# A minibinder against an RCK C-terminal domain

A lone tyrosine, the only aromatic residue of the site, stands among aliphatic and polar side chains on the strands of this target, an RCK C-terminal domain-containing protein from Archangium gephyra.

Target sequence, possibly one domain of the protein: MQSSTELPNGYALAELRVPEHAAGKSLQELRLRQTHGLNVVAIQHRGVVNEPIPEAMLCAGEVLLVAGRGERVAALARLWDPER

Starting minibinder, 93 residues: QSEKEKLLQKLLENLMAVFADEFADEEDDDNGSKTTATITIKIKFKGNGKEYEFNFNAKITISAEVAEIIEENPDEMQEYMQKAGKFLAKRLA

The two are predicted to dock like this:
């Protein structure tokens, strides 16, 4: 399900599936902007796209729509790869 | 349908603010003067056999320097918003 599109100035917009080890944490607890340089734009839950709610707990299988530099997107995608 | 278009507009407004904020973080973290910039963008695109047209007026608080950079790169912001809009519209349909 992960997909991405290139944006100007080296930025990307991508879909990242929430892995089991990140489930149970909120967007606030993950600190994606501070730690990974990524901003969550939207979240897809059970096929429905909604605004992110910082304090709401994430479920495995939810998809985060994130924006940031392409290298940062790729790094987090590798970290969240279930084959690791 | 009208709710999906309102959501898409809101998400795109959030993206516009993210893009402007990334410019501010990358250029300079100045604690001095700030200004409220109004970004006005009109976007048209097609998705899922449907045409979308959105007008955005977003107020963001940024340094005068960052506001000038955005003003100097109008095509870049427009392209950013059009690509993001097509990407998001496919997910909302």
């Amino acid at each position: 399900m992960q997909s991405s599109t290139e944006l100007p100035n080296g930025y990307a917009l991508a879909e990242l599936r929430v892995p089991e080890h990140a489930a149970g944490k909120s967007l606030q607890e993950l600190r994606l902007r501070q730690t990974h340089g990524l901003n969550v734009v939207a979240i897809q839950h059970r096929g429905v796209v909604n605004e992110p709610i910082p304090e709401a707990m994430l479920c495995a299988g939810e998809v985060l729509l994130v924006a940031g530099r392409g290298e940062r997107v790729a790094a987090l995608a590798r970290l969240w790869d279930p084959e690791r | 349908q009208s709710e999906k278009e309102k959501l898409l507009q809101k998400l795109l407004e959030n993206l516009m603010a993210v893009f402007a904020d990334e410019f501010a973080d990358e250029e300079d973290d100045d604690n001095g003067s700030k200004t409220t910039a109004t970004i006005t963008i009109k976007i048209k695109f097609k998705g899922n056999g449907k045409e979308y047209e959105f007008n955005f007026n977003a107020k963001i608080t940024i340094s005068a320097e960052v506001a000038e950079i955005i003003e100097e790169n109008p095509d870049e912001m427009q392209e950013y918003m059009q690509k993001a809009g097509k990407f998001l519209a496919k997910r909302l349909a």

All structures here are computed, and every effect on binding comes from calculation rather than experiment. The binder meets the target with helices 1 and 3. Each variant is made from the running best, initially the starting design, and its changes are dropped unless predicted binding improves. Residues are the binder's unless assigned to the target.

## 1. R91E

Arg91, on helix 3, forms a salt bridge with target Glu15, hydrogen-bonds to target Ser3 and touches target Val49. It would seem that R91E leaves predicted affinity about where it was. Glu91 touches only target Val48; the contacts do not explain why losing the bridge costs so little.

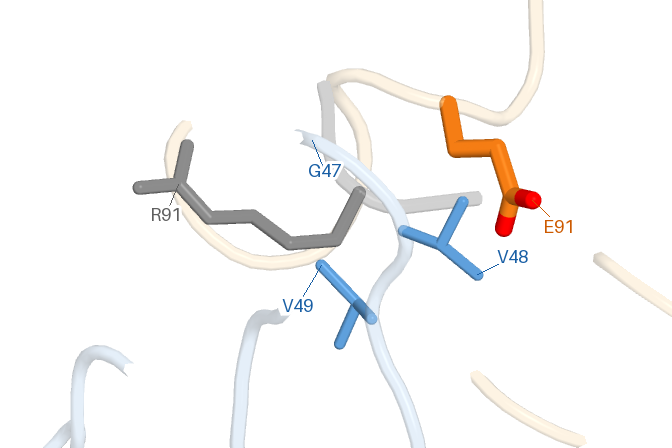
R91E near target Gly47, Val48 and Val49, with the old binder laid onto the new pose (old side chain gray, new orange, target blue). Dashes in these pictures mark polar contacts in a single prediction; the text follows the consensus of the predictions, so the two can differ.

## 2. L11Y and V18T

On helix 1, Leu11 rests against target Ala42 and Glu51, and Val18 against target Asn39. In silico, the pair should lower affinity. No reliable pose emerges, so neither change can be singled out.

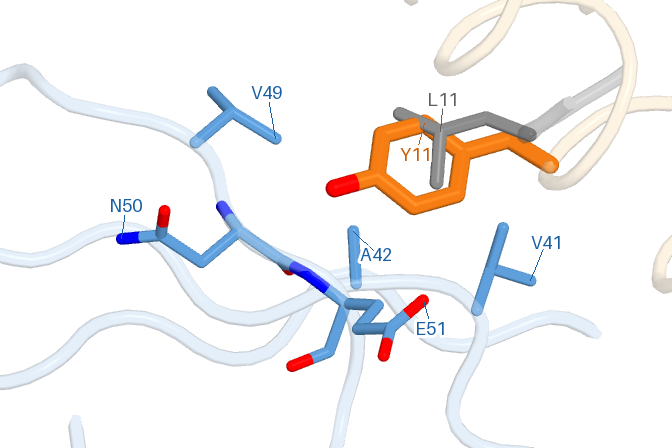
L11Y near target Val41, Ala42 and Glu51.

## 3. E22S

Glu22, on helix 1, hydrogen-bonds to target Tyr11 and Asn39. Following E22S, the target is predicted to be bound better, and this variant becomes the running best. Ser22 lies against target Tyr11 and hydrogen-bonds to target Asn9 through both side chain and backbone. The shorter residue probably lets the helix settle against this loop.

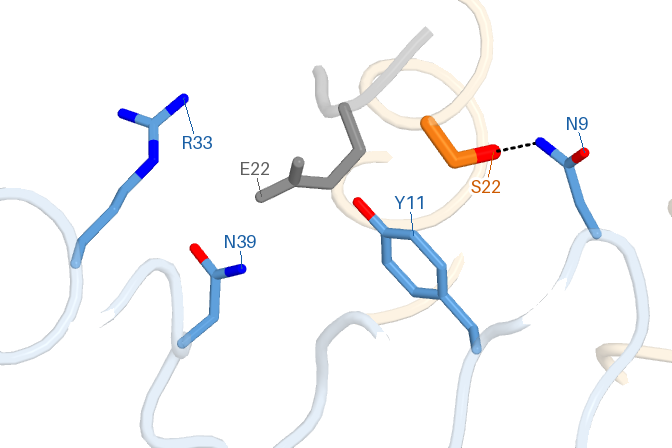
E22S with target Asn9, Tyr11, Arg33 and Asn39.

## 4. D25E and Y80L

Asp25, on helix 1, now has no lasting partner, while Tyr80, on helix 3, covers target Leu7 and Pro8. The predicted effect on binding is a decrease. Glu25 pairs with target Arg33 and Leu80 keeps the tyrosine's partners, but Ser22 loses a hydrogen bond to target Asn9. Leucine may cover the loop less well than a flat ring.

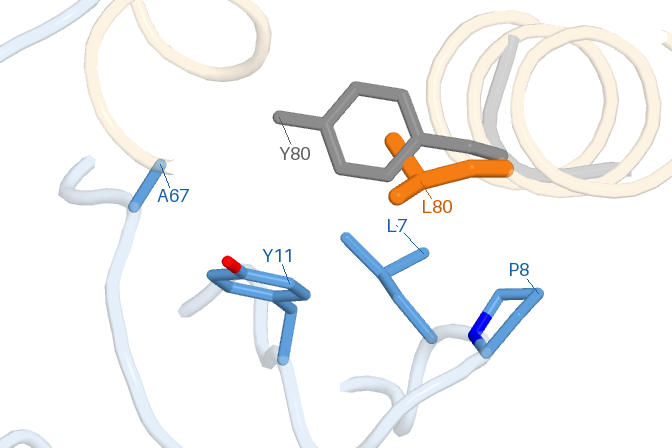
Y80L with target Leu7, Pro8 and Tyr11.

## 5. K83L and F87Q

On helix 3, Lys83 touches target Leu7, and Phe87 spans target Ser3 to Thr5 and Leu13 to Glu15. The pair appears to leave modelled affinity far lower. Leu83 only grazes the target, and Gln87 reaches just target Thr5 and Leu13, hydrogen-bonding to the former. Losing the broad ring is a plausible cause, though it is not tested alone.

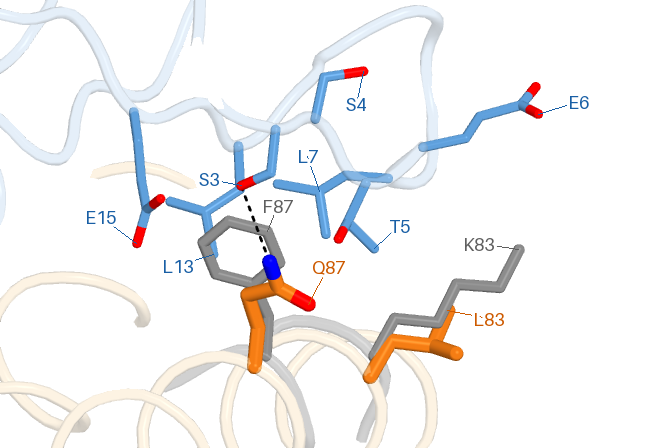
F87Q and K83L with target Thr5, Leu7, Leu13 and Glu15.

## 6. L15V and V18Y

On helix 1, Leu15 meets target Val41, and Val18 meets target Tyr11 and Asn39. In silico, these changes should hardly alter affinity. Val15 keeps its partner, while Tyr18 extends to target Arg33, Ala67 and Gly68 and hydrogen-bonds to the backbone of target Gly37. Losses elsewhere, including a bond from Ser22 to target Asn9, may offset these gains.

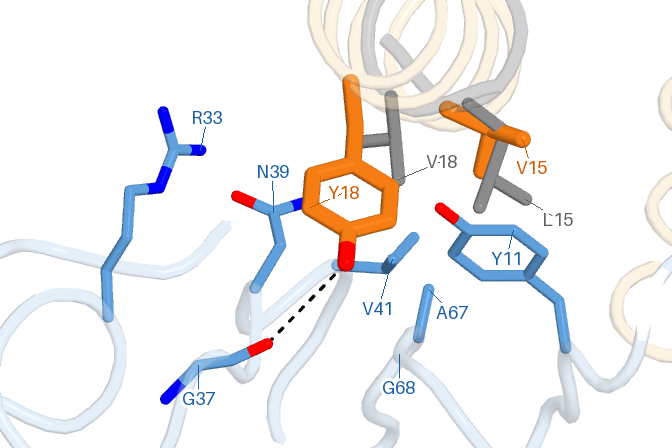
V18Y and L15V with target Tyr11, Arg33, Gly37 and Val41.

## 7. F19Y

Phe19, on helix 1, lies against target Pro8 and Asn9. After F19Y, the target is expected to be bound better, and the change joins E22S in the running best. Tyr19 touches target Asn9, while Glu76 regains contact with target Pro8. The hydroxyl may suit this polar loop, although no new hydrogen bond appears.

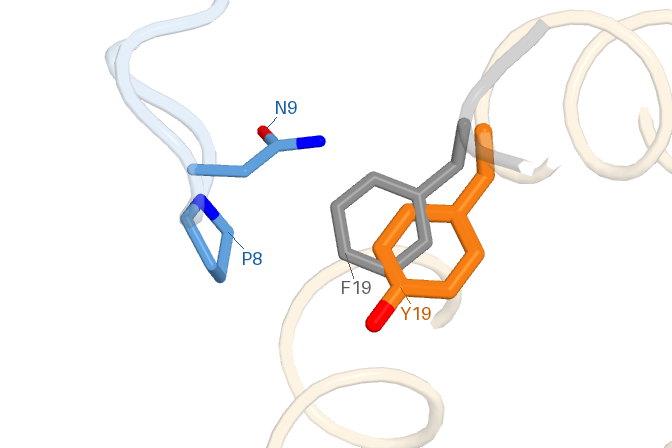
F19Y with target Pro8 and Asn9.

## 8. L15W

Leu15 sits against target Val41. For L15W, the computed effect on binding is a large decrease. Trp15 adds contacts with target Leu7 and Leu13, while Phe87 gains target Leu65 and loses target Ser3. The bulky indole probably disturbs the seating of the helices, despite touching more residues.

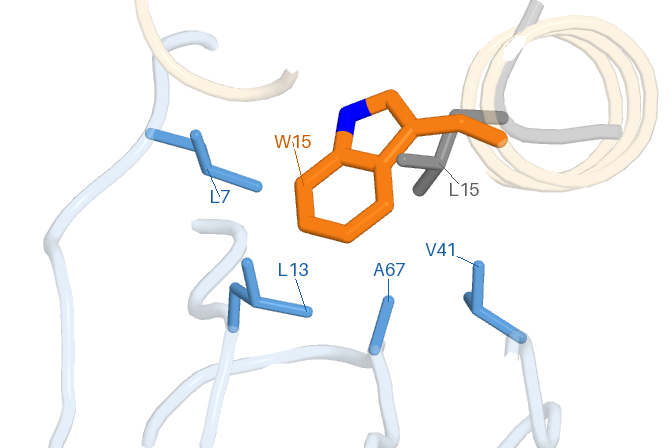
L15W with target Leu7, Leu13 and Val41.

## 9. E76W

Glu76, on helix 3, touches target Pro8. It would seem that E76W leaves predicted affinity much lower. Trp76 covers target Pro8 and Asn9, but Tyr80 loses that proline, Ser22 its bond to that asparagine, and Asp21 its salt bridge with target Arg33. The large ring may displace the loop's existing partners.

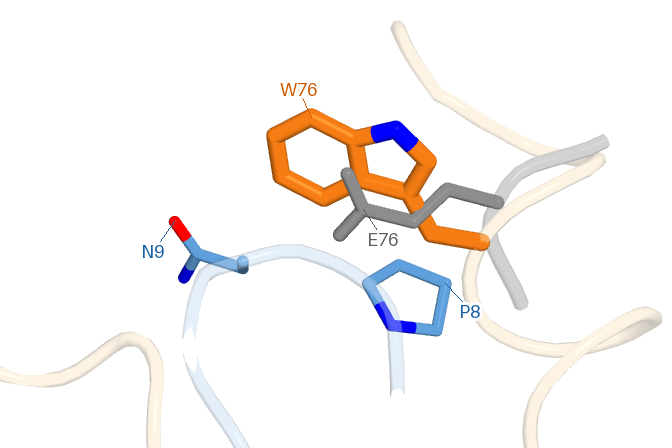
E76W with target Pro8 and Asn9.

## 10. Y19T and K83L

Tyr19 rests on target Asn9, and Lys83 now only brushes target Glu6 to Pro8. In silico, the pair should lower affinity sharply. Leu83 meets target Leu7, but Thr19 has no stable contact, and Ser22 loses its hold on target Asn9 and Tyr11. This suggests, without isolating it, a supporting role for the ring at position 19.

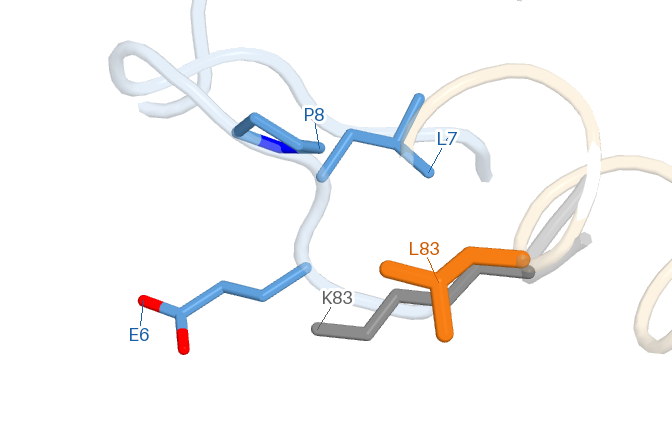
K83L with target Glu6, Leu7 and Pro8.

## 11. D25Y

Asp25 makes no persistent contact with the target. Following D25Y, the target should be bound worse than by the running best, according to the model. Tyr25 finds no partner either, and the contacts leave the decline unexplained.

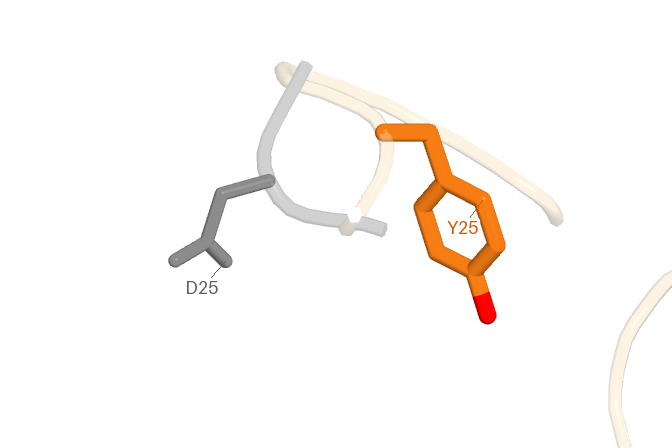
D25Y, with the old binder laid onto the new pose and no target residue near enough to draw.

## 12. L7W

Binder Leu7, on helix 1, skims target Val49, Asn50 and Glu51. The predicted result of L7W is a decrease in binding. Trp7 lies against target Asn50 and Glu51, polar residues that may gain little from being covered by a large hydrophobic ring.

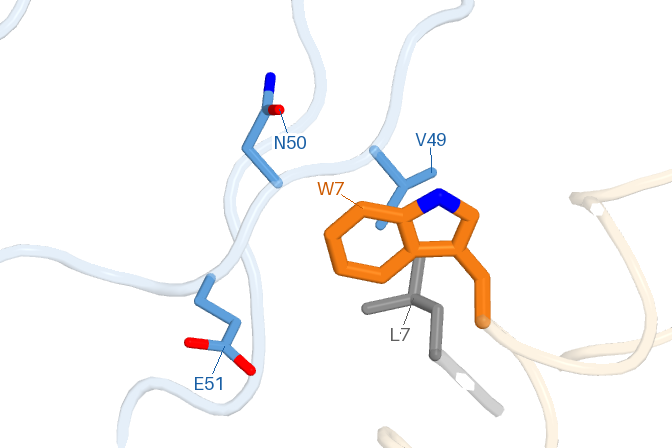
L7W with target Val49, Asn50 and Glu51.

## 13. Y19Q and R91E

Tyr19 touches target Asn9, while Arg91 bonds to target Ser3 and Glu15. Together the changes appear to leave computed affinity far lower. The complex cannot be modelled with confidence. Since R91E alone is roughly neutral in the starting design, suspicion falls on the lost ring, though the changes may act jointly.

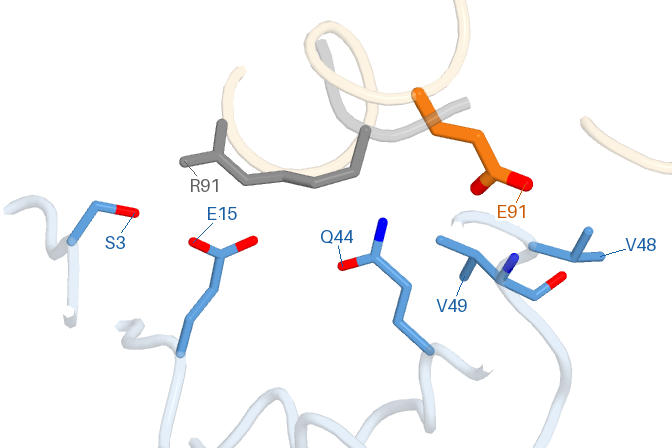
R91E near target Ser3, Glu15 and Val49, with the variant laid onto the earlier design's pose.

## 14. Y80L

Tyr80 covers target Leu7 and Pro8. In silico, Y80L alone should lower affinity greatly. Leu80 retains both partners, but Ser22 again loses its bond to target Asn9, and Phe87 leaves target Ala14. As in variant 4, tyrosine's shape may position the loop in a way that leucine's cannot.

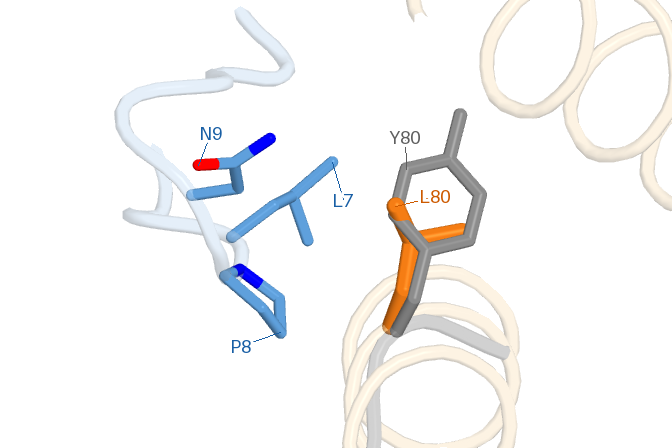
Y80L with target Leu7, Pro8 and Asn9.

## 15. E79Q

Glu79, on helix 3, leans on target Pro8. With E79Q, the target is predicted to be bound about as well as by the running best. Gln79 makes only glancing contact with the proline, and Tyr80 gains target Asn9. The charge seems dispensable beside this uncharged residue.

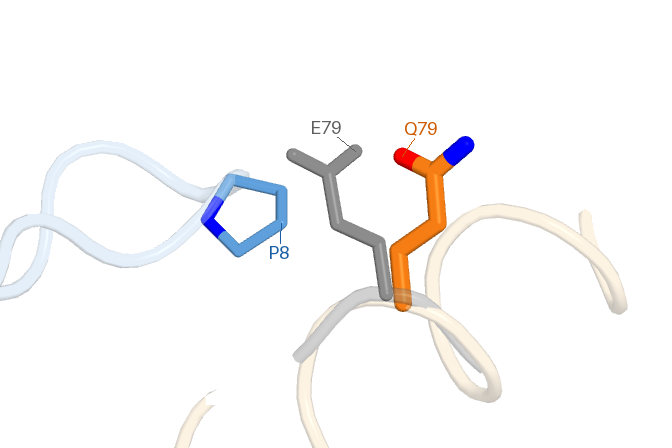
E79Q with target Pro8.

## 16. N14M and A84M

Asn14, on helix 1, scarcely reaches target Val41; Ala84, on helix 3, grazes target Leu7 and Leu13. The modelled effect on binding is a decrease. Met14 packs against target Val41 and Pro52, and Met84 against both leucines, but Val18 loses target Asn39 and Asp21 loses target Arg33. The added bulk may shift helix 1.

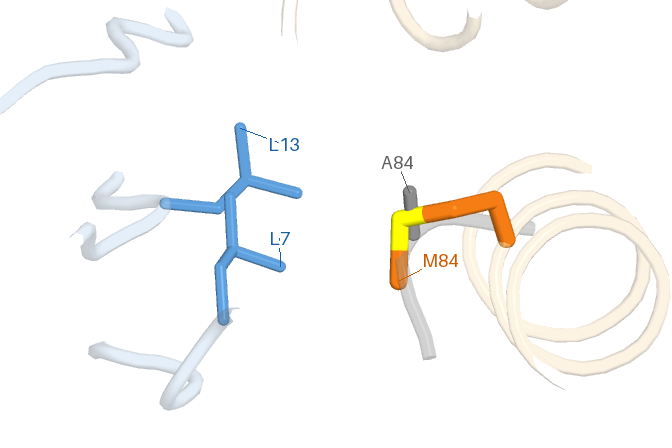
A84M with target Leu7 and Leu13.

## 17. S22Y and F87D

Ser22 engages target Asn9 and Tyr11, and Phe87 spans the strands around target Thr5 and Leu13. It would seem that this pair leaves predicted affinity far lower. Tyr22 hydrogen-bonds to target Tyr11 and Arg69, while Asp87 keeps only target Thr5 and Leu13. A carboxylate probably suits this partly hydrophobic patch near target Glu15 poorly, but either change could contribute.

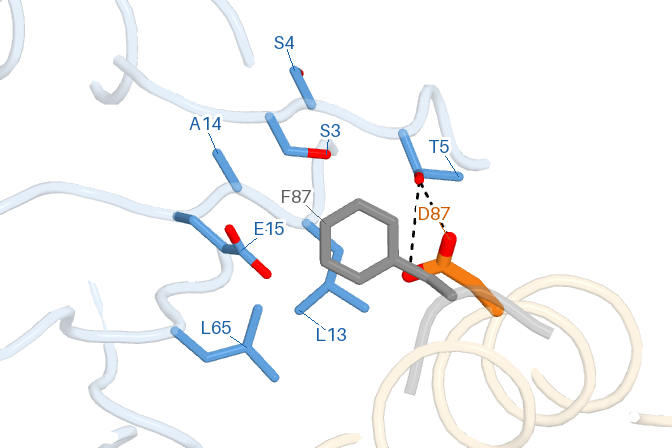
F87D with target Thr5, Leu13 and Glu15.

## 18. L15V and I41A

Leu15 touches target Val41, whereas Ile41, on the binder's first strand, has no lasting target contact. In silico, the pair should raise affinity, and both changes enter the running best. Val15 keeps target Val41, Asn14 now packs against that residue and hydrogen-bonds to its backbone, and Leu11 gains target Glu51. Smaller side chains may let helix 1 sit closer, though neither change is tested alone.

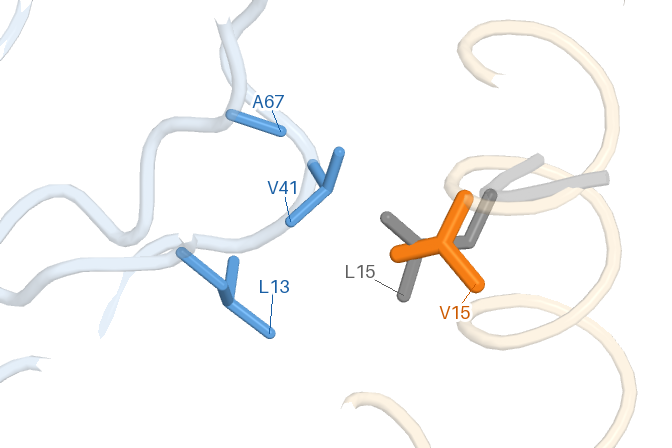
L15V with target Leu13, Val41 and Ala67.

## 19. V18F and D21E

Val18 nestles among target Tyr11, Asn39 and Ala67; Asp21, also on helix 1, now lacks a steady partner. The predicted effect on binding is a large decrease. Phe18 contacts target Asn39 and Val41, and Glu21 pairs with target Arg33, but Asn14 loses its packing on target Val41 and Ser22 its bond to target Asn9. Bulk alone is an unlikely explanation, since variant 6 tolerates Tyr18; the phenyl ring's different placement may matter.

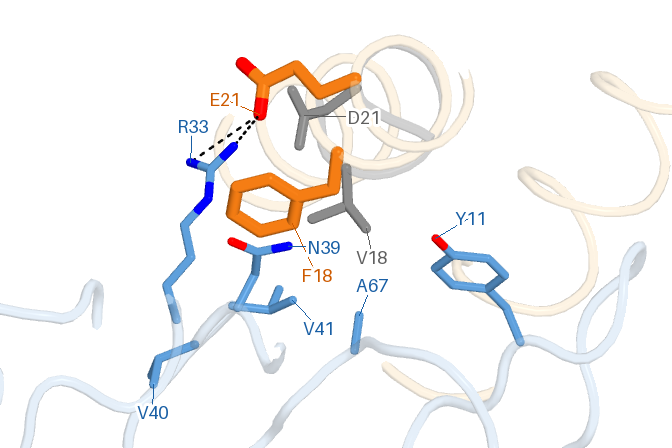
V18F and D21E with target Tyr11, Arg33, Asn39 and Val41.

## What the target wants

The overall best is variant 18, which carries L15V, F19Y, E22S and I41A. It has a confidently modelled interface and is predicted to bind far better than the starting design.

Final sequence: QSEKEKLLQKLLENVMAVYADSFADEEDDDNGSKTTATITAKIKFKGNGKEYEFNFNAKITISAEVAEIIEENPDEMQEYMQKAGKFLAKRLA

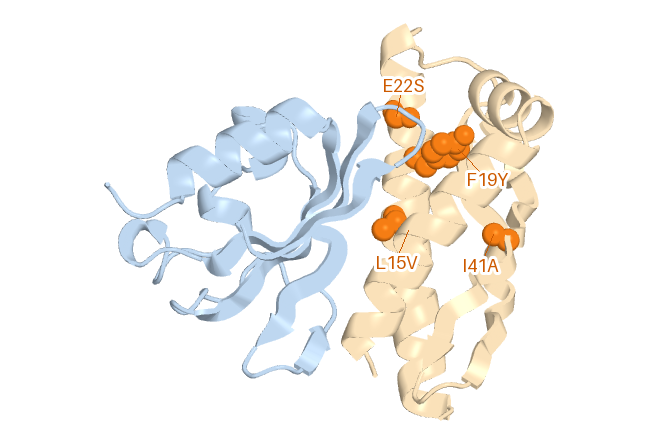
The final complex, with the target pale blue, the binder pale orange and side chains that differ from the start as orange spheres.

On helix 3, the predictions favor two aromatic residues: Tyr80 over target Leu7, Pro8 and Asn9, and, on evidence from paired changes, Phe87 across the strands bearing target Thr5 and Leu13. The charges of Glu79 and Arg91 appear to matter less.

On helix 1, they favor a small hydrogen-bonding serine at 22 and a tyrosine at 19, both facing target Asn9. Compact valines suit positions 15 and 18, the former alongside Ala41, with Asn14 bonding to the backbone of target Val41.

They disfavor tryptophan at binder positions 7, 15 and 76, tyrosine at 25, paired methionines at 14 and 84, and variants that give up the rings at 19, 80 or 87. Extra contacts offer little predicted benefit when they unsettle the fit around the target's Pro8–Asn9 loop.